Notebook on a minibinder for the regulatory protein GemA

The target was the regulatory protein GemA from Thermodesulfobacteriota, in a sequence that may be only one domain of it.

Target sequence: MAGRSPLQPSTPWPALRRIGMPTNKDYAKIHIALNELGLTEENYRDILRWKFKAESAKELTQRQVTVLLNYFRSKGWRPKPPKNAKSGTHMAHDPQSRKIRALWITMHKEGIIKNPSELALARYVKRMTGVDRLEWCSAAHKYRLIEALKKWQDRQKP

Starting minibinder, 94 residues: GEEEDEEDRREYREIMDYLRGQMEWVDEQLRNPDISLEQRRALLQLKVALINIFIIMVPGDPNNEERLRRAKRKLRRAKRELRRVERQIEAAEQ

Co-folded model of the target and the binder:
Amino acid sequence: MAGRSPLQPSTPWPALRRIGMPTNKDYAKIHIALNELGLTEENYRDILRWKFKAESAKELTQRQVTVLLNYFRSKGWRPKPPKNAKSGTHMAHDPQSRKIRALWITMHKEGIIKNPSELALARYVKRMTGVDRLEWCSAAHKYRLIEALKKWQDRQKP
Amino acid sequence: GEEEDEEDRREYREIMDYLRGQMEWVDEQLRNPDISLEQRRALLQLKVALINIFIIMVPGDPNNEERLRRAKRKLRRAKRELRRVERQIEAAEQ
């Protein structure tokens, strides 16, 4: 807990924006996207190291935060979800969808999946379940997808 | 300028509305007695994450000290409940 210094910048957000530094809103968006995509803290640190040679978001410029948020968008993050709170259909509310996306990202990092795009994921989902969109898959479909991805990942281990 | 300040306030409200909606949904799910321990753990993990994001968003000035204090108290309670659920899961897996 003592290491959570990025959560308490002393400078107000408008002043930080004027000098090109990320604001608390920027950090909040990053964490919202992580939760929506089902990414672990380990996944997050790996992305920071891989894309920016950084250990924390505090090391990023505002431009680099924009690149990171766009990366999350390419992975299926929608920053303004539909206003139907009772449906629970947004990706953040569905642990299975979050697990599937996390596996997709991890397996791309491991070199197992060559094309990490959402289009490629949608094609995989359709091939395995017959359903066009991950968001439209049943819980049973998502269970089978998770098991299939885990088995694929395990086949690549020595 | 004035347009940037209006956009900044609008964005702040949108994030806070998102957090409120997600927290309401999580608390509603946690009131369901039929959820599994694994589902309860996932919901509490999400609750902890949502409270942490709220704490990031609350300004650090004196006018918001009580809001921040309440949020930190909620965070401690949620973390304690999460640890209790995690121990229950571990005990069941022995």
């Amino acid at each position: 807990m003592a290491g959570r210094s990025p959560l308490q910048p002393s400078t107000p957000w408008p002043a930080l924006r004027r000098i090109g530094m990320p604001t608390n809103k920027d950090y909040a968006k990053i964490h919202i996207a992580l939760n929506e995509l089902g990414l672990t803290e380990e996944n997050y640190r790996d992305i920071l190291r891989w894309k920016f040679k950084a250990e924390s978001a505090k090391e990023l410029t505002q431009r680099q935060v924009t690149v990171l948020l766009n990366y999350f968008r390419s992975k299926g993050w929608r920053p303004k979800p539909p206003k139907n709170a009772k449906s629970g259909t947004h990706m953040a509310h569905d642990p299975q969808s979050r697990k599937i996306r996390a596996l997709w990202i991890t397996m791309h990092k491991e070199g197992i999946i060559k094309n990490p795009s959402e289009l490629a994921l949608a094609r995989y989902v359709k091939r395995m379940t017959g359903v066009d969109r991950l968001e439209w898959c049943s819980a049973a479909h998502k269970y089978r997808l998770i098991e299939a991805l885990k088995k694929w990942q395990d086949r690549q281990k020595p | 300028g004035e347009e940037e300040d209006e956009e900044d306030r609008r964005e702040y409200r949108e994030i806070m509305d998102y957090l409120r909606g997600q927290m309401e949904w999580v608390d509603e799910q946690l009131r369901n007695p039929d959820i599994s321990l694994e589902q309860r753990r996932a919901l509490l993990q999400l609750k902890v994450a949502l409270i942490n994001i709220f704490i990031i968003m609350v300004p650090g000035d004196p006018n918001n000290e009580e809001r921040l204090r309440r949020a930190k108290r909620k965070l401690r309670r949620a973390k304690r409940e999460l640890r209790r659920v995690e121990r229950q899961i571990e005990a069941a897996e022995q």

Every structure here, and every effect on binding, was computed by a model; none was measured in an experiment.

The first candidate carried two mutations, Asp8→Glu on helix 1 and Ile53→Leu on helix 2. In the starting design, the first incumbent, Asp8 formed salt bridges with the target's Arg17 and Lys25, while Ile53 packed against the target's Ala28, His31 and Ile32. Binding after Asp8→Glu and Ile53→Leu was predicted to be far worse than that of the incumbent, which stayed in place. The model could not place this variant reliably, so its new contacts could not be read, and the pair alone did not show which mutation did the harm.

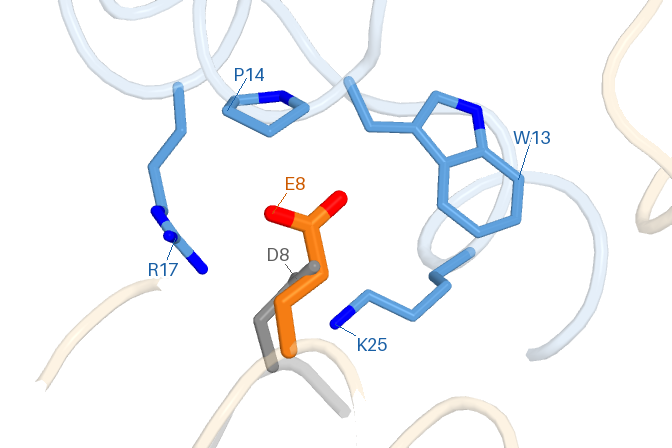
Asp8→Glu, laid onto the earlier design's pose, with the old side chain in gray, the new one in orange and the target's Trp13, Pro14, Arg17 and Lys25 in blue. In every panel, a dashed line is a polar contact in that particular model; some don't hold up in repeat predictions, and the text doesn't count them.

The next candidate tested Ile53→Leu by itself, again on the starting design. The isoleucine sat against the target's Ala28, His31 and Ile32. Variant Ile53→Leu, modelled against the target: a predicted loss in affinity, plain but smaller than the pair's. The incumbent stayed. Again no dependable placement emerged. Leucine matches isoleucine in size and greasiness, so the difference in side-chain shape may have mattered in this pocket.

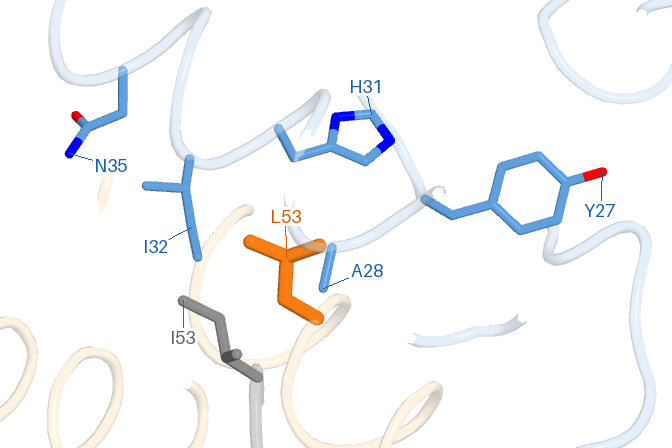
Ile53→Leu beside the target's Tyr27, Ala28, His31, Ile32 and Asn35.

Two mutations followed together: Gln22→Met on helix 1 and Ile56→Leu on helix 2. Gln22 had no steady contact with the target. Ile56 packed on the target's Leu7, Asn24, Ala28 and His31, and its backbone hydrogen-bonded to Asn24. Binding to the target under Gln22→Met and Ile56→Leu was predicted to be impaired, and the incumbent was kept. The variant's pose was too uncertain to show what became of those contacts, and the effects of the two mutations could not be separated.

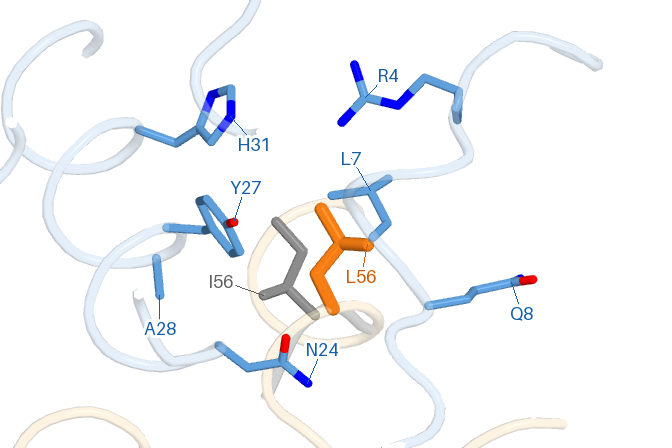
Ile56→Leu, laid onto the earlier design's pose, near the target's Arg4, Leu7, Gln8, Asn24, Tyr27, Ala28 and His31.

Gln22→Met was then tried alone on the same incumbent. The old glutamine, on helix 1, touched nothing on the target steadily. Binding of the binder after Gln22→Met was predicted to be worse than that of the incumbent, so the design was unchanged. The mutation swapped a polar side chain for a greasy one, but without a reliable pose the contacts did not explain the loss.

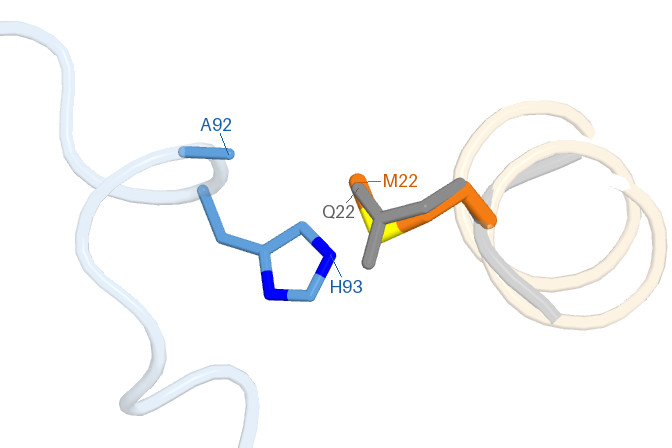
Gln22→Met, laid onto the earlier design's pose, with the target's Ala92 and His93.

The following candidate joined Trp25→Phe on helix 1 to Ile53→Tyr on helix 2. Trp25 only grazed the target's Gly88; Ile53 still packed on the target's Ala28, His31 and Ile32. Variant Trp25→Phe with Ile53→Tyr, modelled against the target: a predicted loss in affinity. The incumbent held. No trustworthy contacts came from the model. Tyrosine is bulkier than isoleucine and may have fitted this site poorly, but the phenylalanine could also have contributed.

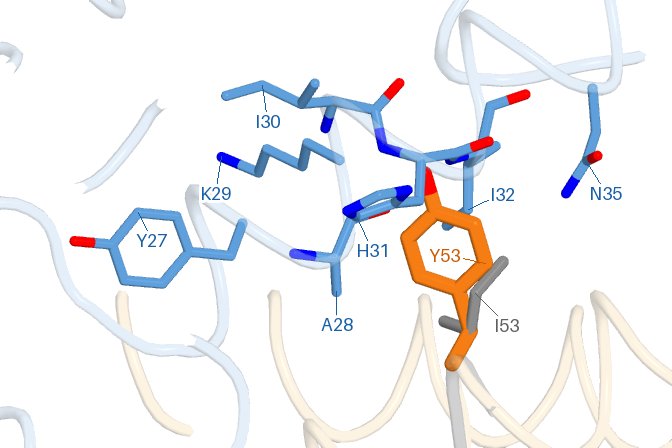
Ile53→Tyr, laid onto the earlier design's pose, near the target's Tyr27, Ala28, Lys29, Ile30, His31, Ile32 and Asn35.

Next came Leu46→Asn on helix 2. The leucine had no steady contact with the target. Binding to the target under Leu46→Asn was predicted to be improved, and this variant became the incumbent. The new asparagine hydrogen-bonded to the target's Asn35, a plausible pairing of two polar side chains. The binder's pose also shifted, so that bond may not have been the whole reason.

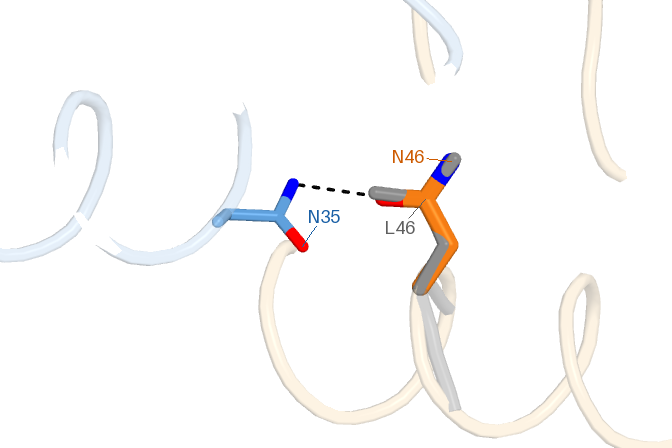
Leu46→Asn beside the target's Asn35, with the old binder laid onto the new pose.

On that background, Trp25→His on helix 1 was combined with Ala49→Thr on helix 2. In the shifted pose Trp25 had no steady target contact, while Ala49 packed on the target's Asn35. Binding of the binder after Trp25→His and Ala49→Thr was predicted to be worse than that of the incumbent, which remained. His25 also found no steady contact, and Thr49 still packed on Asn35. The pose moved again, but the listed contacts did not account for the loss.

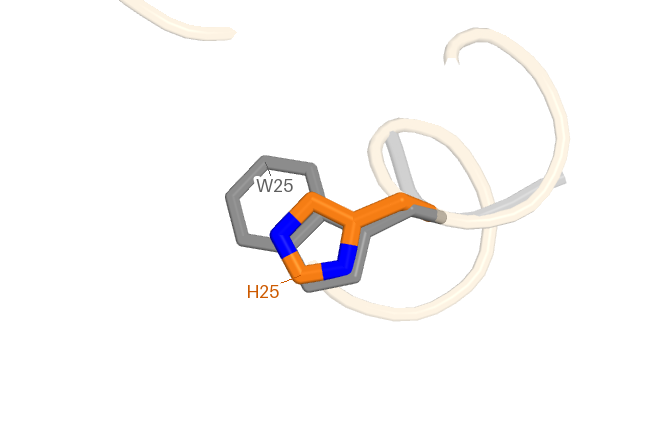
Trp25→His, with the old binder laid onto the new pose and no target residue close enough to be drawn.

Another helix 2 pair was Gln39→Leu with Leu50→Ala. Gln39 made no steady contact with the target, and Leu50 just grazed its Asn35. Variant Gln39→Leu with Leu50→Ala, modelled against the target: a large predicted loss in affinity. The incumbent was retained. The model gave no dependable pose, so neither the added greasy side chain at 39 nor the lost bulk at 50 could be singled out.

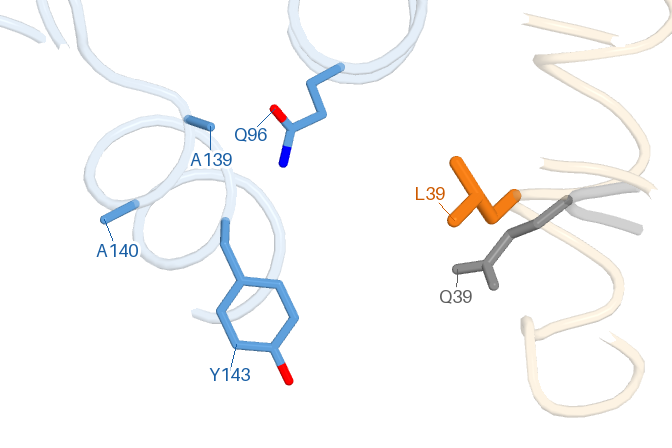
Gln39→Leu near the target's Gln96, Ala139, Ala140 and Tyr143.

Pro59→His changed the loop after helix 2, where the proline had no steady target contact. Binding to the target under Pro59→His was predicted to be improved, and the mutation was carried forward in a new incumbent. The backbone of His59, not its side chain, hydrogen-bonded to the target's Asn24. That bond may have helped, though the pose shifted too and the side chain's own role stayed unclear.

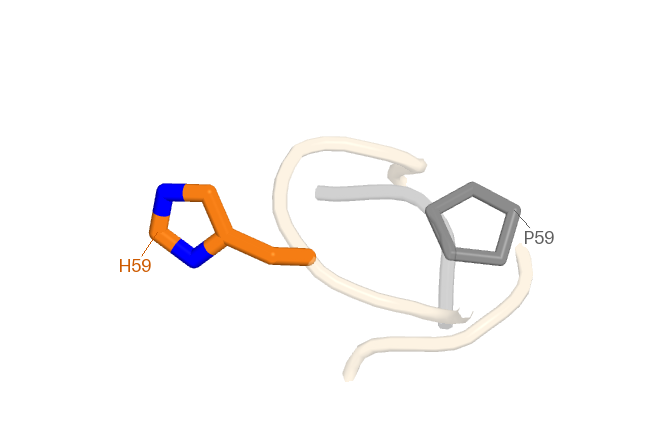
Pro59→His, with the old binder laid onto the new pose and no target residue close enough to be drawn.

Tyr18→Leu was tested next, on helix 1. The tyrosine packed on the target's Ile32, Glu36 and Pro81 and hydrogen-bonded to Glu36. Binding of the binder after Tyr18→Leu was predicted to be far worse than that of the incumbent, so the tyrosine stayed. Leu18 made only slight contact with Ile32, and the pose shifted. Leucine has neither an aromatic ring nor a hydroxyl, which probably explains much of the loss.

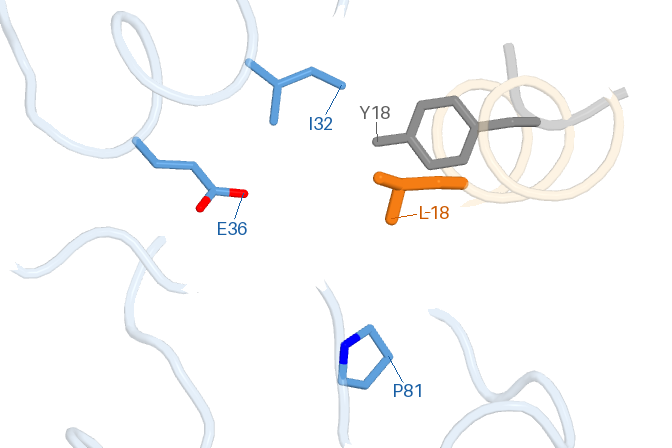
Tyr18→Leu near the target's Ile32, Glu36 and Pro81.

Two more helix 2 mutations were made together, Gln39→Ser and Arg41→Tyr. Neither old side chain had a steady contact with the target. Variant Gln39→Ser with Arg41→Tyr, modelled against the target: a predicted gain in affinity, and a new incumbent. The side chain of Ser39 hydrogen-bonded to both the backbone and side chain of the target's Asp132 and packed on its Trp136; Tyr41 made no steady contact. The pose shifted, bringing binder Trp25 against the target's Glu135, and Gln29 and Ile35 against Trp136, while the bond from Asn46 to the target's Asn35 was lost. Small, polar serine probably suited Asp132, but the tyrosine's share was not isolated.

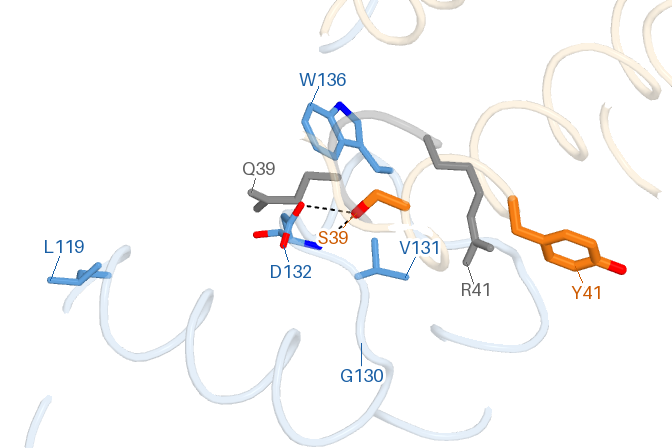
Gln39→Ser and Arg41→Tyr near the target's Leu119, Gly130, Val131, Asp132 and Trp136.

Asp17→Glu changed a helix 1 residue without a steady target contact. Binding to the target under Asp17→Glu was predicted to be preserved, about level with the incumbent, which was kept. Glu17 touched nothing steadily either, although the backbone of Gly21 gained a hydrogen bond to the target's Ser87. Keeping the negative charge at a position off the interface may explain the small effect.

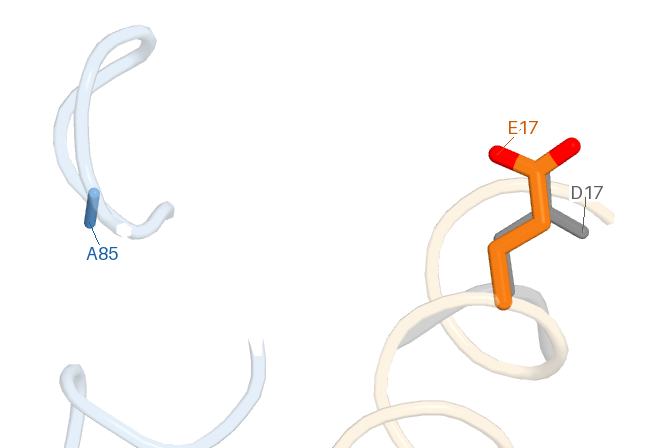
Asp17→Glu near the target's Ala85.

Trp25→Tyr on helix 1 was then paired with Ala42→Arg on helix 2. Trp25 now packed on the target's Gly88, Glu135 and Trp136; Ala42 made only light contact with Val131, Trp136, Cys137, Ser138 and His141. Binding of the binder after Trp25→Tyr and Ala42→Arg was predicted to be better than that of the incumbent, and both mutations were kept. Tyr25 packed on the target's His90 and Trp136 and hydrogen-bonded to Glu135 and Trp136. The Arg42 side chain hydrogen-bonded to the backbone of Trp136 and Cys137 and packed on Trp136, Ser138 and His141. Elsewhere, Tyr12 gained packing on the target's Lys25, Ser36 a hydrogen bond to Asp132, and Asn46 its bond to Asn35; Glu11 lost its salt bridge with Lys25, and Tyr18 its packing on His90. The added polar contacts may explain the gain, but the two mutations were not separated.

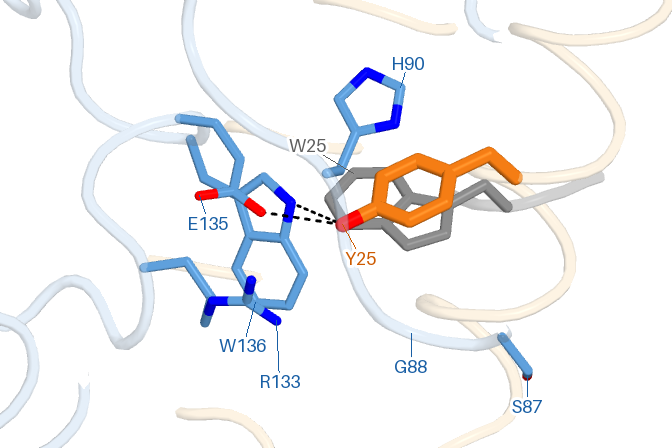
Trp25→Tyr near the target's Ser87, Gly88, His90, Arg133, Glu135 and Trp136.

With that design as the incumbent, Asp8→Ser was tried on helix 1, where Asp8 held a salt bridge with the target's Lys25. Variant Asp8→Ser, modelled against the target: about no predicted change in affinity. The incumbent stayed. Ser8 hydrogen-bonded to the same lysine, which may have made up for the lost charge, and Tyr25 gained packing on the target's Ser87.

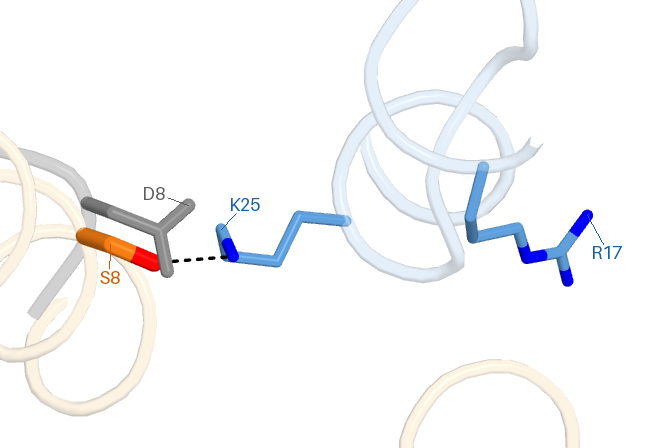
Asp8→Ser near the target's Arg17 and Lys25.

Glu11→Ala on helix 1 and Leu43→Phe on helix 2 came next. Glu11 packed on the target's Lys25 and formed a salt bridge with Lys29; Leu43 packed on the target's Trp136. Binding to the target under Glu11→Ala and Leu43→Phe was predicted to be badly impaired, and the incumbent remained. Ala11 only brushed Lys25, and Phe43 had no steady contact. The pose shifted, and Tyr25, Gln29 and Ile35 all lost contacts with Trp136. Alanine's lack of charge probably hurt beside the lysines, but the damage could not be divided between the mutations.

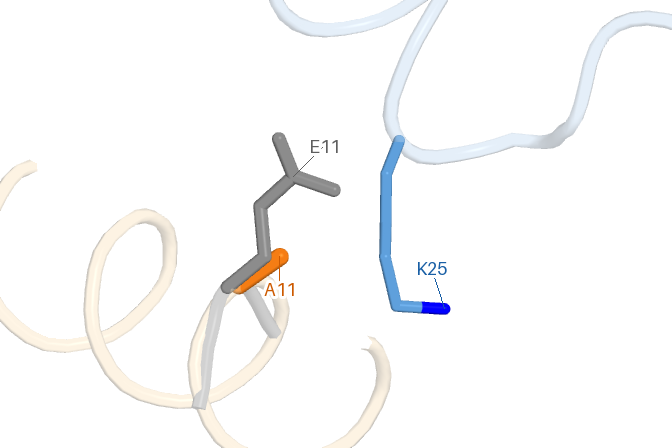
Glu11→Ala near the target's Lys25, with the old binder laid onto the new pose.

The next pair was Asp27→Asn on helix 1 and Arg42→Gly on helix 2. Asp27 had no steady target contact, whereas Arg42 hydrogen-bonded to the backbone of the target's Trp136 and Cys137 and packed on Trp136, Ser138 and His141. Binding of the binder after Asp27→Asn and Arg42→Gly was predicted to be far worse than that of the incumbent, which was kept. Asn27 still touched nothing steadily, Gly42 only skimmed Trp136, and Tyr12 lost its packing on Lys25. Losing arginine's long, polar side chain was the likelier cause, though Asp27→Asn was not tested alone.

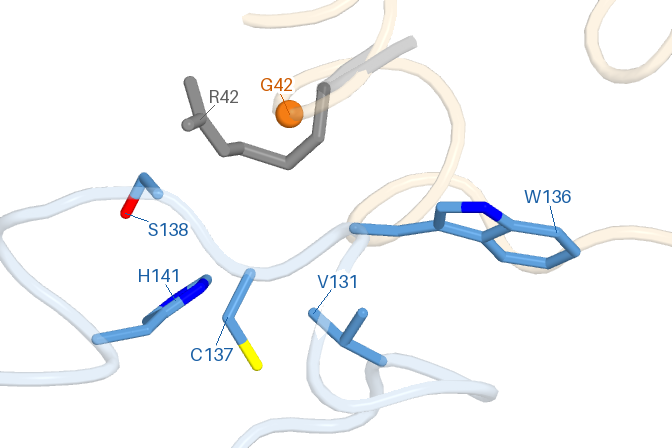
Arg42→Gly near the target's Val131, Trp136, Cys137, Ser138 and His141.

Glu38→Asn changed a residue near the start of helix 2 that packed on the target's Gly130. Variant Glu38→Asn, modelled against the target: about no predicted change in affinity, so the incumbent stood. Asn38 kept the packing on Gly130, which suggests that the charge mattered little there. Tyr25 gained packing on the target's Met91, and Arg42 on Cys137.

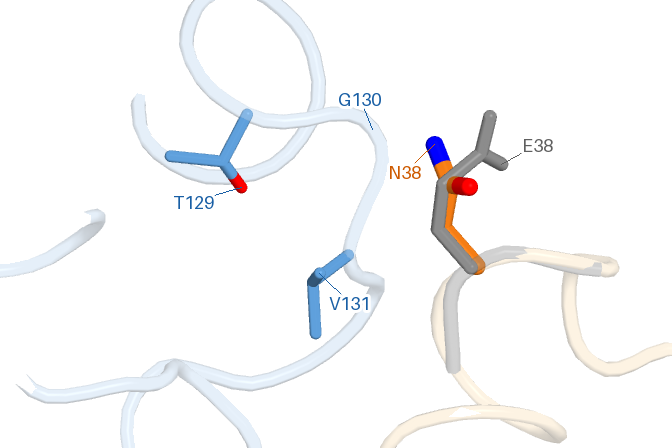
Glu38→Asn near the target's Thr129, Gly130 and Val131.

Glu11→Asp on helix 1 was then joined to Ile53→Gln on helix 2. Glu11 packed on the target's Lys25 and bridged to Lys29; Ile53 packed on the target's Ala28, His31 and Ile32. Binding to the target under Glu11→Asp and Ile53→Gln was predicted to be severely impaired, and the incumbent was left unchanged. Asp11 kept both contacts. The Gln53 side chain gained a hydrogen bond to the backbone of His31 but lost the packing on Ala28, and Tyr12 no longer packed on Lys25. A polar side chain in a greasy site was the likelier problem, though the pair did not prove it.

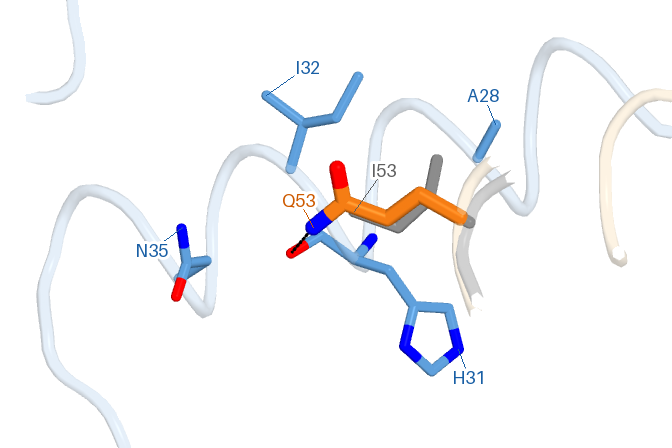
Ile53→Gln near the target's Ala28, His31, Ile32 and Asn35.

The best design overall was therefore the one that added Trp25→Tyr and Ala42→Arg to Leu46→Asn, Pro59→His, Gln39→Ser and Arg41→Tyr. Its binding was predicted to be far better than that of the starting design.

Final binder sequence: GEEEDEEDRREYREIMDYLRGQMEYVDEQLRNPDISLESRYRLLQNKVALINIFIIMVHGDPNNEERLRRAKRKLRRAKRELRRVERQIEAAEQ

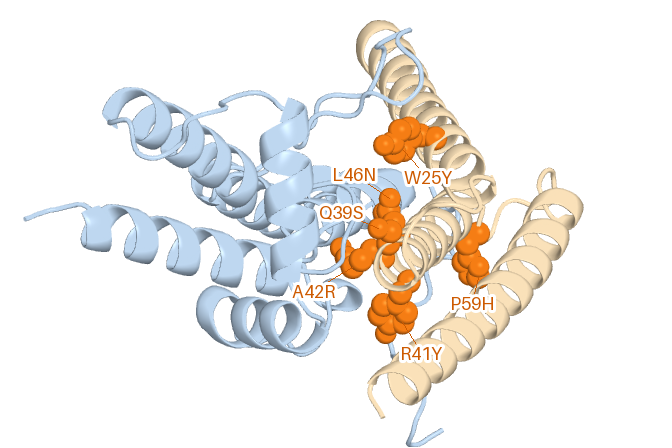
The whole final complex, with the target in pale blue, the binder in pale orange and the side chains that differ from the start as orange spheres.

Taken together, the predictions favored a binder that met three parts of this target. Near the target's Lys25 and Lys29, they favored an acid at position 11; aspartate kept the contacts there, but its effect was never isolated. At position 8, serine served about as well as aspartate. Along the target's Ala28, His31 and Ile32, isoleucine at 53 was preferred: leucine alone was worse, and tyrosine and glutamine appeared only in losing pairs. Nearby, Tyr18 was best kept for Ile32 and Glu36, asparagine at 46 suited Asn35, and the backbone at 59 could reach Asn24.

Around the target's Asp132 and Trp136, the favored set was a small polar serine at 39, tyrosine at 25 and a long, polar arginine at 42, though each arrived or left with a partner mutation. Leu43 also packed there, and its replacement by phenylalanine was tested only alongside the loss of Glu11. The predictions advised against trimming Tyr18 to a plain greasy side chain and against methionine at 22, even though the contacts did not explain the latter. Positions 17 and 38 tolerated the changes tried.